User: The target is Testis-expressed protein 101: MGACRIQYVLLIFLLIASRWTLVQNTYCQVSQTLSLEDDPGRTFNWTSKAEQCNPGELCQETVLLIKADGTRTVVLASKSCVSQGGEAVTFIQYTAPPGLVAISYSNYCNDSLCNNKDSLASVWRVPETTATSNMSGTRHCPTCVALGSCSSAPSMPCANGTTQCYQGRLEFSGGGMDATVQVKGCTTTIGCRLMAMIDSVGPMTVKETCSYQSFLQPRKAEIGASQMPTSLWVLELLFPLLLLPLTHFP

The starting nanobody is: EVQLVESGGGLVQPGGSLTLSCAASGSISNFLLMAWYRQAPGKKRELVAEINSDGITRYMDSVKGRFTISRDNAKNSVYLQMNSLRAEDTAVYYCAAITRTSPGFGEVHWGQGTLVTVSS

Structure prediction before any mutation:
Amino acid sequence: MGACRIQYVLLIFLLIASRWTLVQNTYCQVSQTLSLEDDPGRTFNWTSKAEQCNPGELCQETVLLIKADGTRTVVLASKSCVSQGGEAVTFIQYTAPPGLVAISYSNYCNDSLCNNKDSLASVWRVPETTATSNMSGTRHCPTCVALGSCSSAPSMPCANGTTQCYQGRLEFSGGGMDATVQVKGCTTTIGCRLMAMIDSVGPMTVKETCSYQSFLQPRKAEIGASQMPTSLWVLELLFPLLLLPLTHFP
Amino acid sequence: EVQLVESGGGLVQPGGSLTLSCAASGSISNFLLMAWYRQAPGKKRELVAEINSDGITRYMDSVKGRFTISRDNAKNSVYLQMNSLRAEDTAVYYCAAITRTSPGFGEVHWGQGTLVTVSS
């Protein structure tokens, strides 16, 4: 009676111990970069150092890019070990041209140094906007994108298709990041929706706060996490794990 | 600065064998990790095999039983023995190393790559 439970507990312990003795810690690239770039798709270099992760942790790489017409691009880029997440590649366009643009890329993966994207060429593909020089009667908006706070916000004419002036502040935390971005400019969205009411970008949480012209409360985002196809290799990694439970039922 | 130089790439027939070498410009005895990656045209660079400072190895599933990673501290080198080569093994193979810079952190070094072509 007690011997049967002890035997089963010892077998489980031996299985756990053998898994621990065979487990290698994964190494991941680690970096936190906050910068202003003229053309991040061509000039941004996302190289970084390595860190040994705790057992069971994944690698992540996440970048958020925010631009207004006529401004440089804010780049928030993070690479780290993470304890939570599944293998997934996510690309999200929160706000599209004309006007303000906000785009993110995130990748979670479990092989050493798999978070090794070194440039943003495949992520930052902002189409050339066909500008009309005749903007008579168009709205003008204060325009700036800055890390921290804007020092100035010159008034700029808005392109066709924009609906309002946006003025907001984004606070990011997590994934090794602690940053504030101030954003002002012409936008295609209505209300405080630069980030499309989404409150996370990879391992970062984001808090979007807007001035008097924000009429909508932020909402939790439930969509878009799987808009990019899941790699078939994820299924191959899961197949051996599915076989392990069968060995536990003698 | 640590430099990694790959060699041993070339053209080989399916079912053939090839040994890749990666020579480091300095001692590898305190390296945290040495690894081989490969990249086929239009694809992501992917881990093929790795060996840590304790000699523990890890392989991608498609190469298990065919490829063997090893290190020789006296020659400051890491090797990839590739057997039963297939057309899908065609890629540029890169050596990578992680050197220790401080507790819990390392610096990543990459080689320039060596081409392996498997075709009849």
């Amino acid at each position: 009676m007690g011997a049967c439970r002890i035997q089963y507990v010892l077998l489980i312990f031996l299985l756990i111990a053998s898994r621990w003795t065979l487990v290698q810690n994964t190494y991941c690239q680690v970096s936190q970069t906050l910068s202003l770039e003229d053309d991040p798709g061509r000039t941004f270099n996302w190289t970084s150092k390595a860190e040994q992760c705790n057992p069971g942790e994944l690698c992540q790489e996440t970048v958020l890019l925010i631009k207004a017409d006529g401004t440089r691009t804010v780049v928030l880029a993070s690479k780290s070990c993470v304890s939570q997440g599944g293998e997934a590649v996510t690309f999200i366009q929160y706000t599209a041209p004309p006007g303000l643009v906000a785009i993110s890329y995130s990748n979670y993966c479990n092989d050493s140094l798999c978070n090794n994207k070194d440039s943003l060429a495949s992520v930052w593909r902002v189409p050339e906007t066909t500008a009309t020089s005749n903007m008579s009667g168009t709205r003008h908006c204060p325009t700036c994108v800055a890390l921290g706070s804007c020092s100035s916000a010159p008034s700029m004419p808005c392109a066709n298709g924009t609906t309002q002036c946006y003025q907001g502040r984004l606070e990011f935390s997590g994934g090794g990041m602690d940053a504030t971005v101030q954003v002002k400019g012409c936008t295609t969205t209505i209300g405080c929706r630069l980030m499309a009411m989404i409150d996370s970008v990879g391992p970062m949480t984001v808090k979007e706060t807007c001035s008097y012209q924000s009429f909508l409360q932020p909402r939790k985002a439930e969509i878009g996490a799987s808009q990019m196809p899941t790699s078939l290799w994820v299924l191959e990694l899961l197949f051996p794990l599915l076989l392990l439970p069968l060995t536990h039922f003698p | 600065e640590v430099q990694l130089v790959e060699s041993g790439g070339g053209l080989v027939q399916p079912g053939g064998s090839l040994t890749l070498s990666c020579a480091a410009s300095g001692s590898i005895s305190n390296f945290l990790l040495m690894a081989w990656y490969r990249q086929a045209p239009g694809k992501k660079r992917e881990l093929v095999a790795e060996i840590n400072s304790d000699g523990i190895t890890r392989y991608m599933d498609s190469v298990k039983g065919r490829f063997t990673i090893s290190r020789d501290n006296a020659k400051n080198s890491v090797y990839l023995q590739m057997n039963s080569l297939r057309a899908e093994d065609t890629a540029v193979y890169y050596c990578a190393a992680i050197t220790r810079t401080s507790p819990g952190f390392g610096e990543v070094h990459w080689g320039q790559g060596t081409l392996v072509t498997v075709s009849s």

How does it sit on the target?

Model: All structures and binding changes here are computed, not measured. Numbering is sequential along each chain.

In CDR1, L32 and L33 rest against target Y27. In CDR2, E50 hydrogen-bonds to target Q24 and S112, R58 to target T26 and S112, and I56 and R58 lean on target Q24. Framework Y37 bonds to the backbone of target S112, while L47 meets target D111. In CDR3, I98 nestles among target Y27, A50 and L113, F105 lies against target E51, G106 pairs backbones with target A50, and V108 touches target A50 and L113.

User: What do the binder mutations L33→I and G104→A do?

Model: They bring a large predicted loss. L33 sits against target Y27, and G104 grazes target A50, E51 and Q52. Isoleucine branches closer to the backbone and alanine restricts the loop, but the variant cannot be placed reliably, so either could be responsible. The start remains the running best.

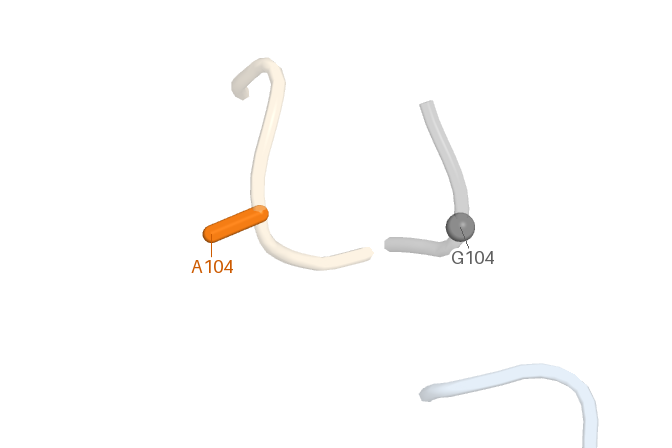
G104→A on the earlier pose, with old side chains gray, new ones orange and target residues blue, though none is close enough to appear here. Only one of the repeated predictions is pictured each time, with dashes for its possible hydrogen bonds; a bond that most other predictions lack is treated as absent in the text.

User: And E50→H, R58→L and F105→H?

Model: The calculation strongly disfavors this variant and leaves its position uncertain. Leucine cannot make R58's hydrogen bonds to target T26 and S112. The histidines may also fail to reproduce E50's bonds or F105's fit against target E51. None is kept.

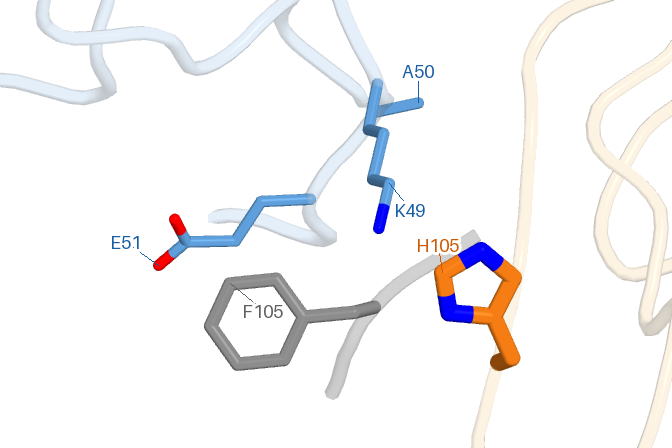
F105→H on the earlier pose, beside target K49, A50 and E51.

User: What about N52→R with I56→S?

Model: This is a far better predicted binder and becomes the running best. N52 only brushes target Q24, whereas R52 hydrogen-bonds to target Q24, S112 and the N25 backbone, and lies against Q24 and Y27. S56 gives up most of the isoleucine's contact with target Q24. Elsewhere, R58 gains a salt bridge to target D111 and E107 to target K49, while E50 loses its bond to target S112. Arginine's reach and hydrogen-bond donors probably explain the gain, though the mutations are not separated.

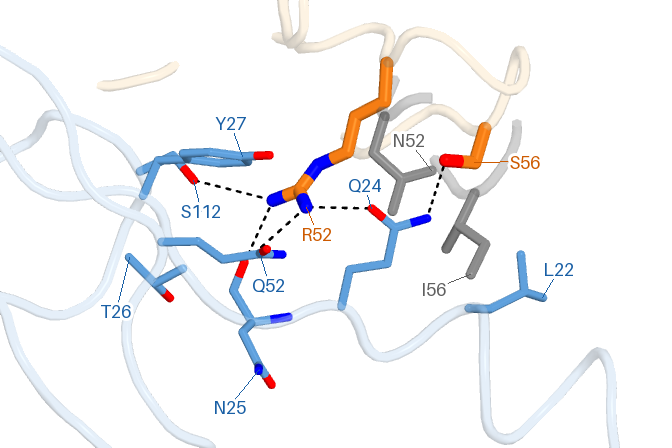
N52→R and I56→S with target Q24, N25, T26, Y27 and S112.

User: From there, what about R52→N and V108→L?

Model: The pair is predicted to be very harmful, with no dependable placement. Asparagine is probably too short to span target Q24, N25 and S112 as arginine does. Leucine also adds bulk where V108 fits against target K49, A50 and L113.

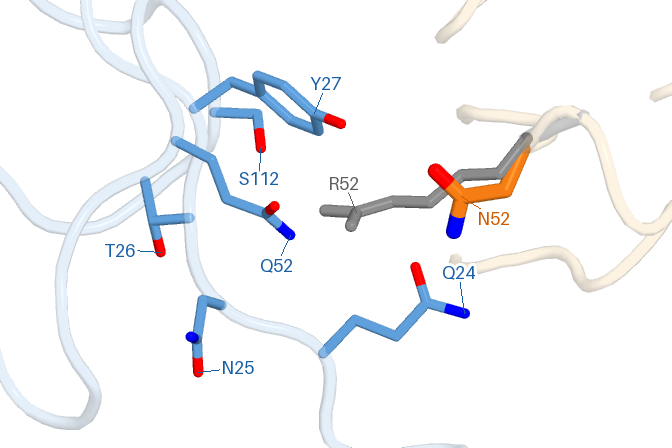
R52→N on the earlier pose, near target Q24, N25, Y27 and S112.

User: How do G106→E and V108→E fare?

Model: The result is a large predicted loss and an unresolved binding mode. Glutamate may disturb G106's backbone pairing with target A50. At binder position 108, it would put a charge against nonpolar target A50 and L113, where shedding water is costly.

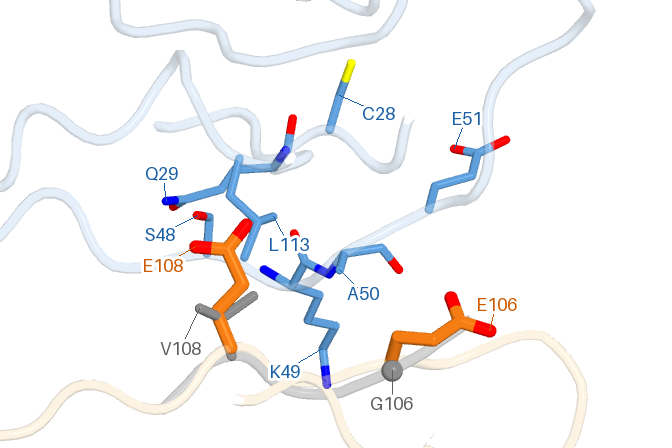
G106→E and V108→E on the earlier pose, near target K49, A50, E51 and L113.

User: What happens with L32→I, S56→Q and V108→G?

Model: They make a much poorer predicted binder, whose contacts cannot be trusted. Glycine removes the side chain lying against target K49, A50 and L113, plausibly leaving a gap. Reshaping L32 beside target Y27 or lengthening S56 near target Q24 could also contribute.

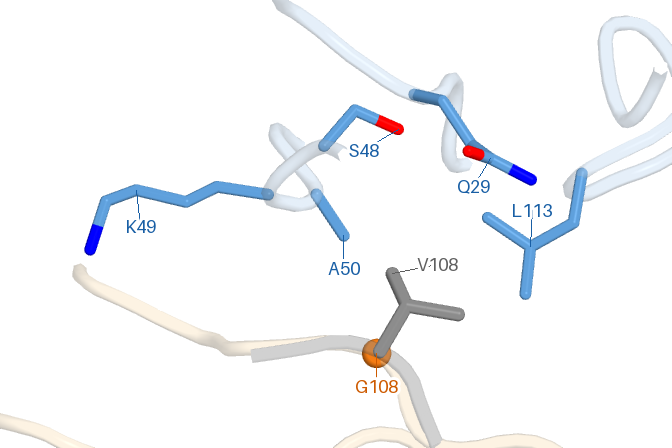
V108→G on the earlier pose, near target K49, A50 and L113.

User: And R52→K with F105→I?

Model: This variant is heavily disfavored by the calculation and finds no clear orientation. Lysine keeps the charge but lacks arginine's flat, branched tip, which may be needed to link target Q24, N25 and S112. Isoleucine also replaces the ring against target E51, so the cause is ambiguous.

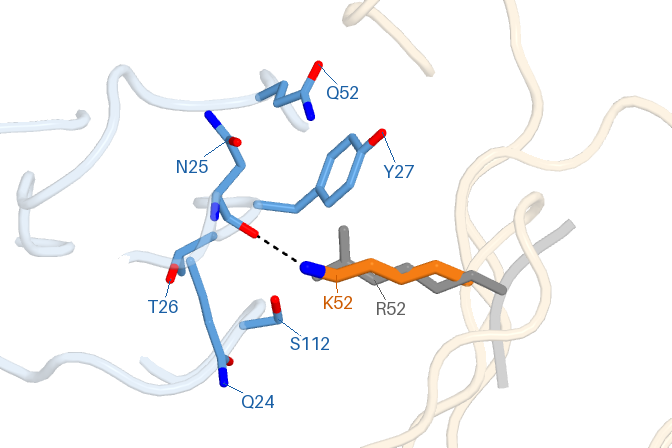
R52→K with target Q24, N25, Y27 and S112.

User: What of R52→T and D54→N?

Model: Predicted binding falls sharply, and no reliable complex emerges. D54 has no lasting target contact, so suspicion falls on the short threonine, which is unlikely to cover R52's site between target Q24, Y27 and S112.

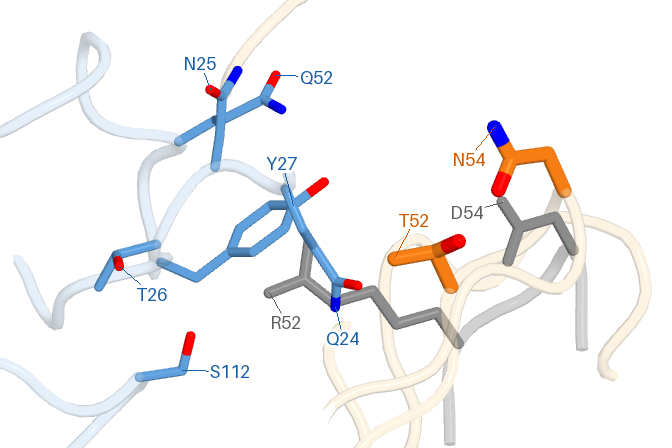
R52→T and D54→N with target Q24, N25, Y27 and S112.

User: How about R58→K and E107→T?

Model: The modelled interface improves, and both mutations join the running best. K58 preserves the salt bridge to target D111, so lysine appears sufficient there. T107 gives up the bridge to target K49 without forming a steady replacement. These contacts do not explain the gain.

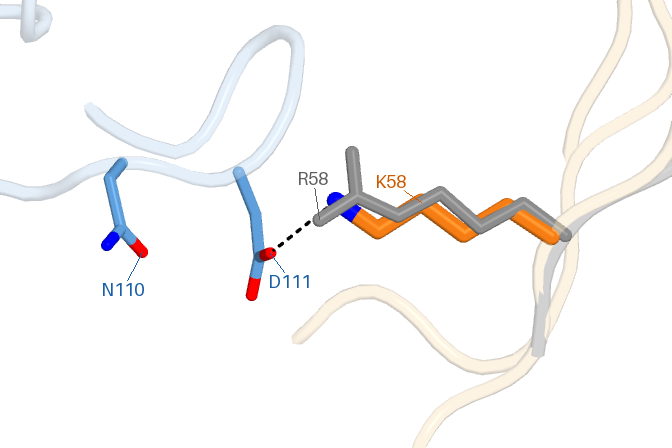
R58→K with target N110 and D111.

User: What do N30→S and V108→L do?

Model: They give a large predicted loss, with the placement in doubt. N30 does not consistently touch the target, so the likelier cause is leucine fitting poorly into valine's place against target K49, A50 and L113.

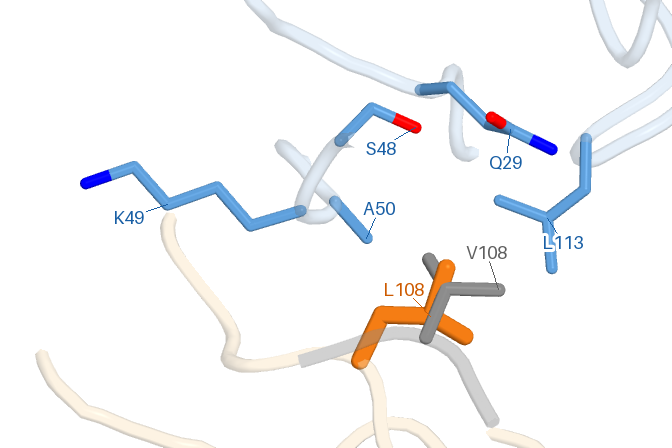
V108→L with target Q29, S48, K49, A50 and L113.

User: And R52→S with G106→Y?

Model: This is a far poorer predicted binder, lacking a credible pose. Serine probably cannot reach R52's partners, target N25, Y27 and S112. Tyrosine adds a large ring where G106 approaches the backbone of target A50, and could push the chains apart.

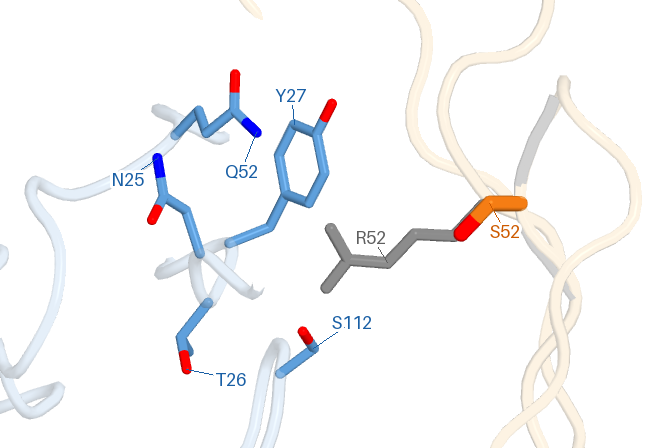
R52→S on the earlier pose, near target N25, Y27 and S112.

User: What about L33→I and F105→E?

Model: The modelled interface deteriorates badly. I33 still touches target Y27. E105 forms a salt bridge with target K49 but sits close to target E51, the phenylalanine's former partner, and that repulsion may outweigh the attraction. R52 also loses contact with target Y27, and the backbone of binder R45 loses its bond to target N116.

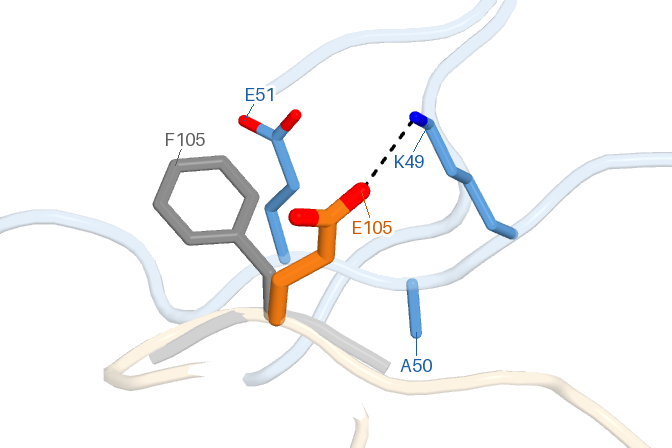
F105→E with target K49, A50 and E51.

User: How do F105→T and V108→L compare with the running best?

Model: Together they are predicted to be very harmful, and the new contacts are uncertain. Threonine offers less surface to target E51, while leucine may crowd target A50 and L113. V108→L has now fared badly with different partners, which implicates it without isolating it.

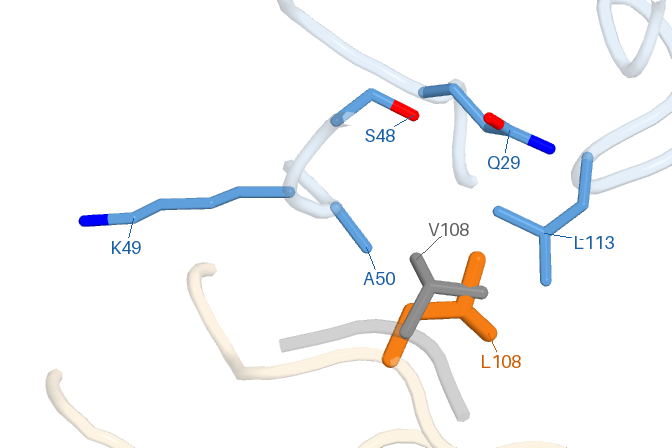
V108→L beside target K49, A50 and L113.

User: What comes of G104→Y, F105→S and T107→E?

Model: A predicted gain makes this the running best. Y104 keeps the glycine's backbone pairing with target Q52 and now also rests against that residue. S105 still meets target E51, and E107 lies along target K49, where threonine made no steady contact. The added packing may help, but no single mutation can take the credit.

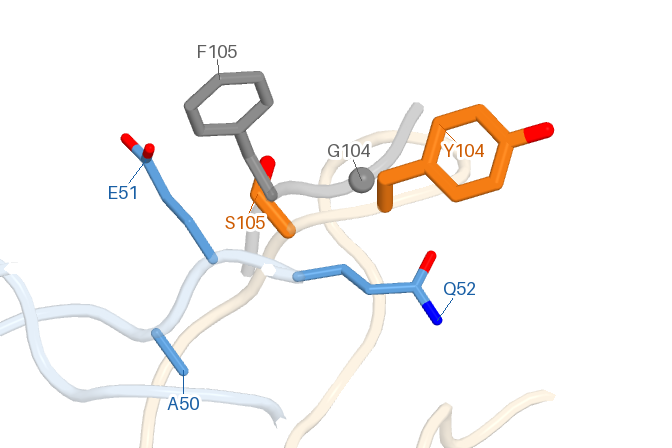
G104→Y and F105→S with target A50, E51 and Q52.

User: And L32→Y, T57→A and S105→I?

Model: The calculation strongly disfavors them and cannot settle on an arrangement. Tyrosine may be too large for L32's place against target Y27, and branched isoleucine may suit the stretch beside target E51 less well than serine. T57 only skims target Q24, though alanine could alter the local fold.

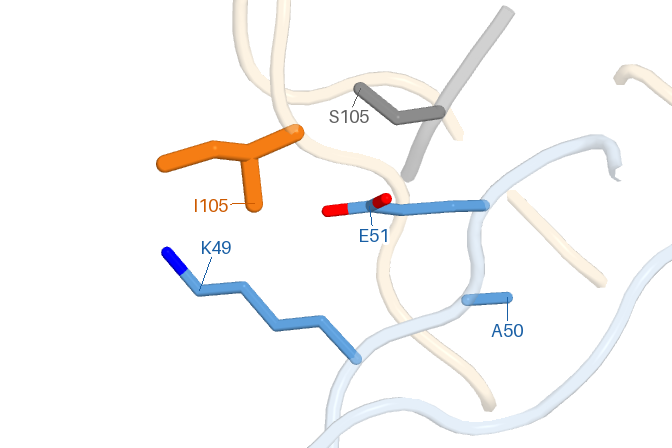
S105→I on the earlier pose, near target K49, A50 and E51.

User: What about Y104→I with S105→G?

Model: The pair is predicted to be harmless but no better, so the running best stands. I104 retains the backbone bond to target Q52 without the tyrosine's packing, and G105 only grazes target A50 and E51. L33 gains contact with target Y27, while R52 loses its hold on target Q24 and S112. Backbone pairing may matter more here than either side chain.

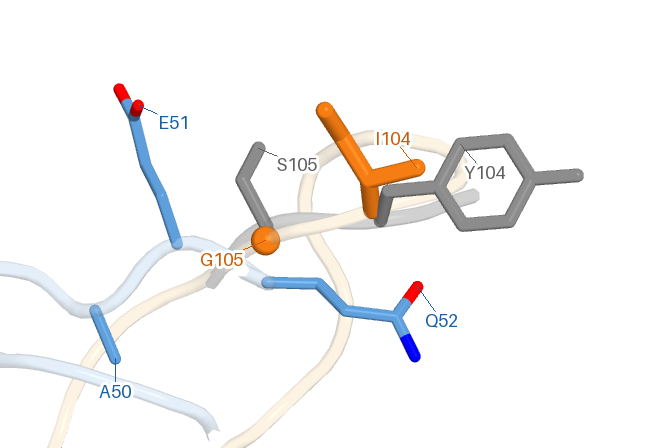
Y104→I and S105→G with target A50, E51 and Q52, the old binder laid onto the new pose.

User: Which design is best overall?

Model: The one carrying N52→R, I56→S, R58→K, G104→Y and F105→S, a far better predicted binder than the start: EVQLVESGGGLVQPGGSLTLSCAASGSISNFLLMAWYRQAPGKKRELVAEIRSDGSTKYMDSVKGRFTISRDNAKNSVYLQMNSLRAEDTAVYYCAAITRTSPYSGEVHWGQGTLVTVSS

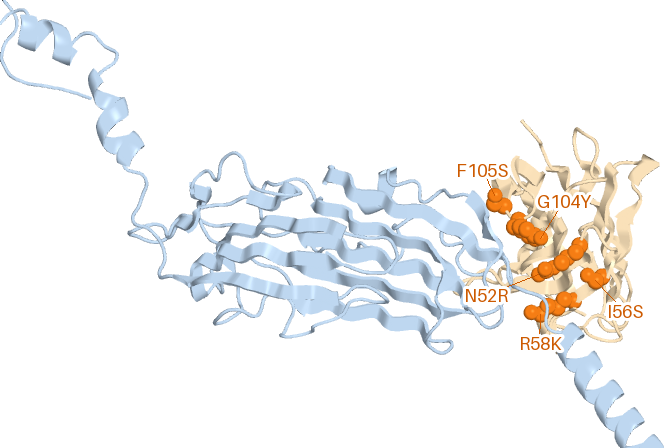
The final complex, with the target pale blue, the binder pale orange and side chains that differ from the start as orange spheres.

User: What does this target want from a binder?

Model: The predictions favor arginine at binder position 52, reaching target Q24, N25, Y27 and S112. Every variant replacing it, even with lysine, shows a large predicted loss, though each carries another mutation. Nearby, the favored design has a small polar S56 bonding to target Q24 and a positive K58 facing target D111.

In CDR3, they favor backbone pairing from binder positions 104 and 106 to target Q52 and A50, with glycine at 106 and a compact, nonpolar valine at 108. Positions 104 and 105 allow some variety, accepting tyrosine with serine or isoleucine with glycine. Binder L32 and I98 supply nonpolar contact with target Y27, while framework Y37, R45, L47 and W110 line target D111, S112, L113 and N116, although I98 and these framework residues are never varied.

The calculations argue against shortening R52, putting large side chains at 106, enlarging, removing or charging the side chain at 108, and placing a negative charge beside target E51.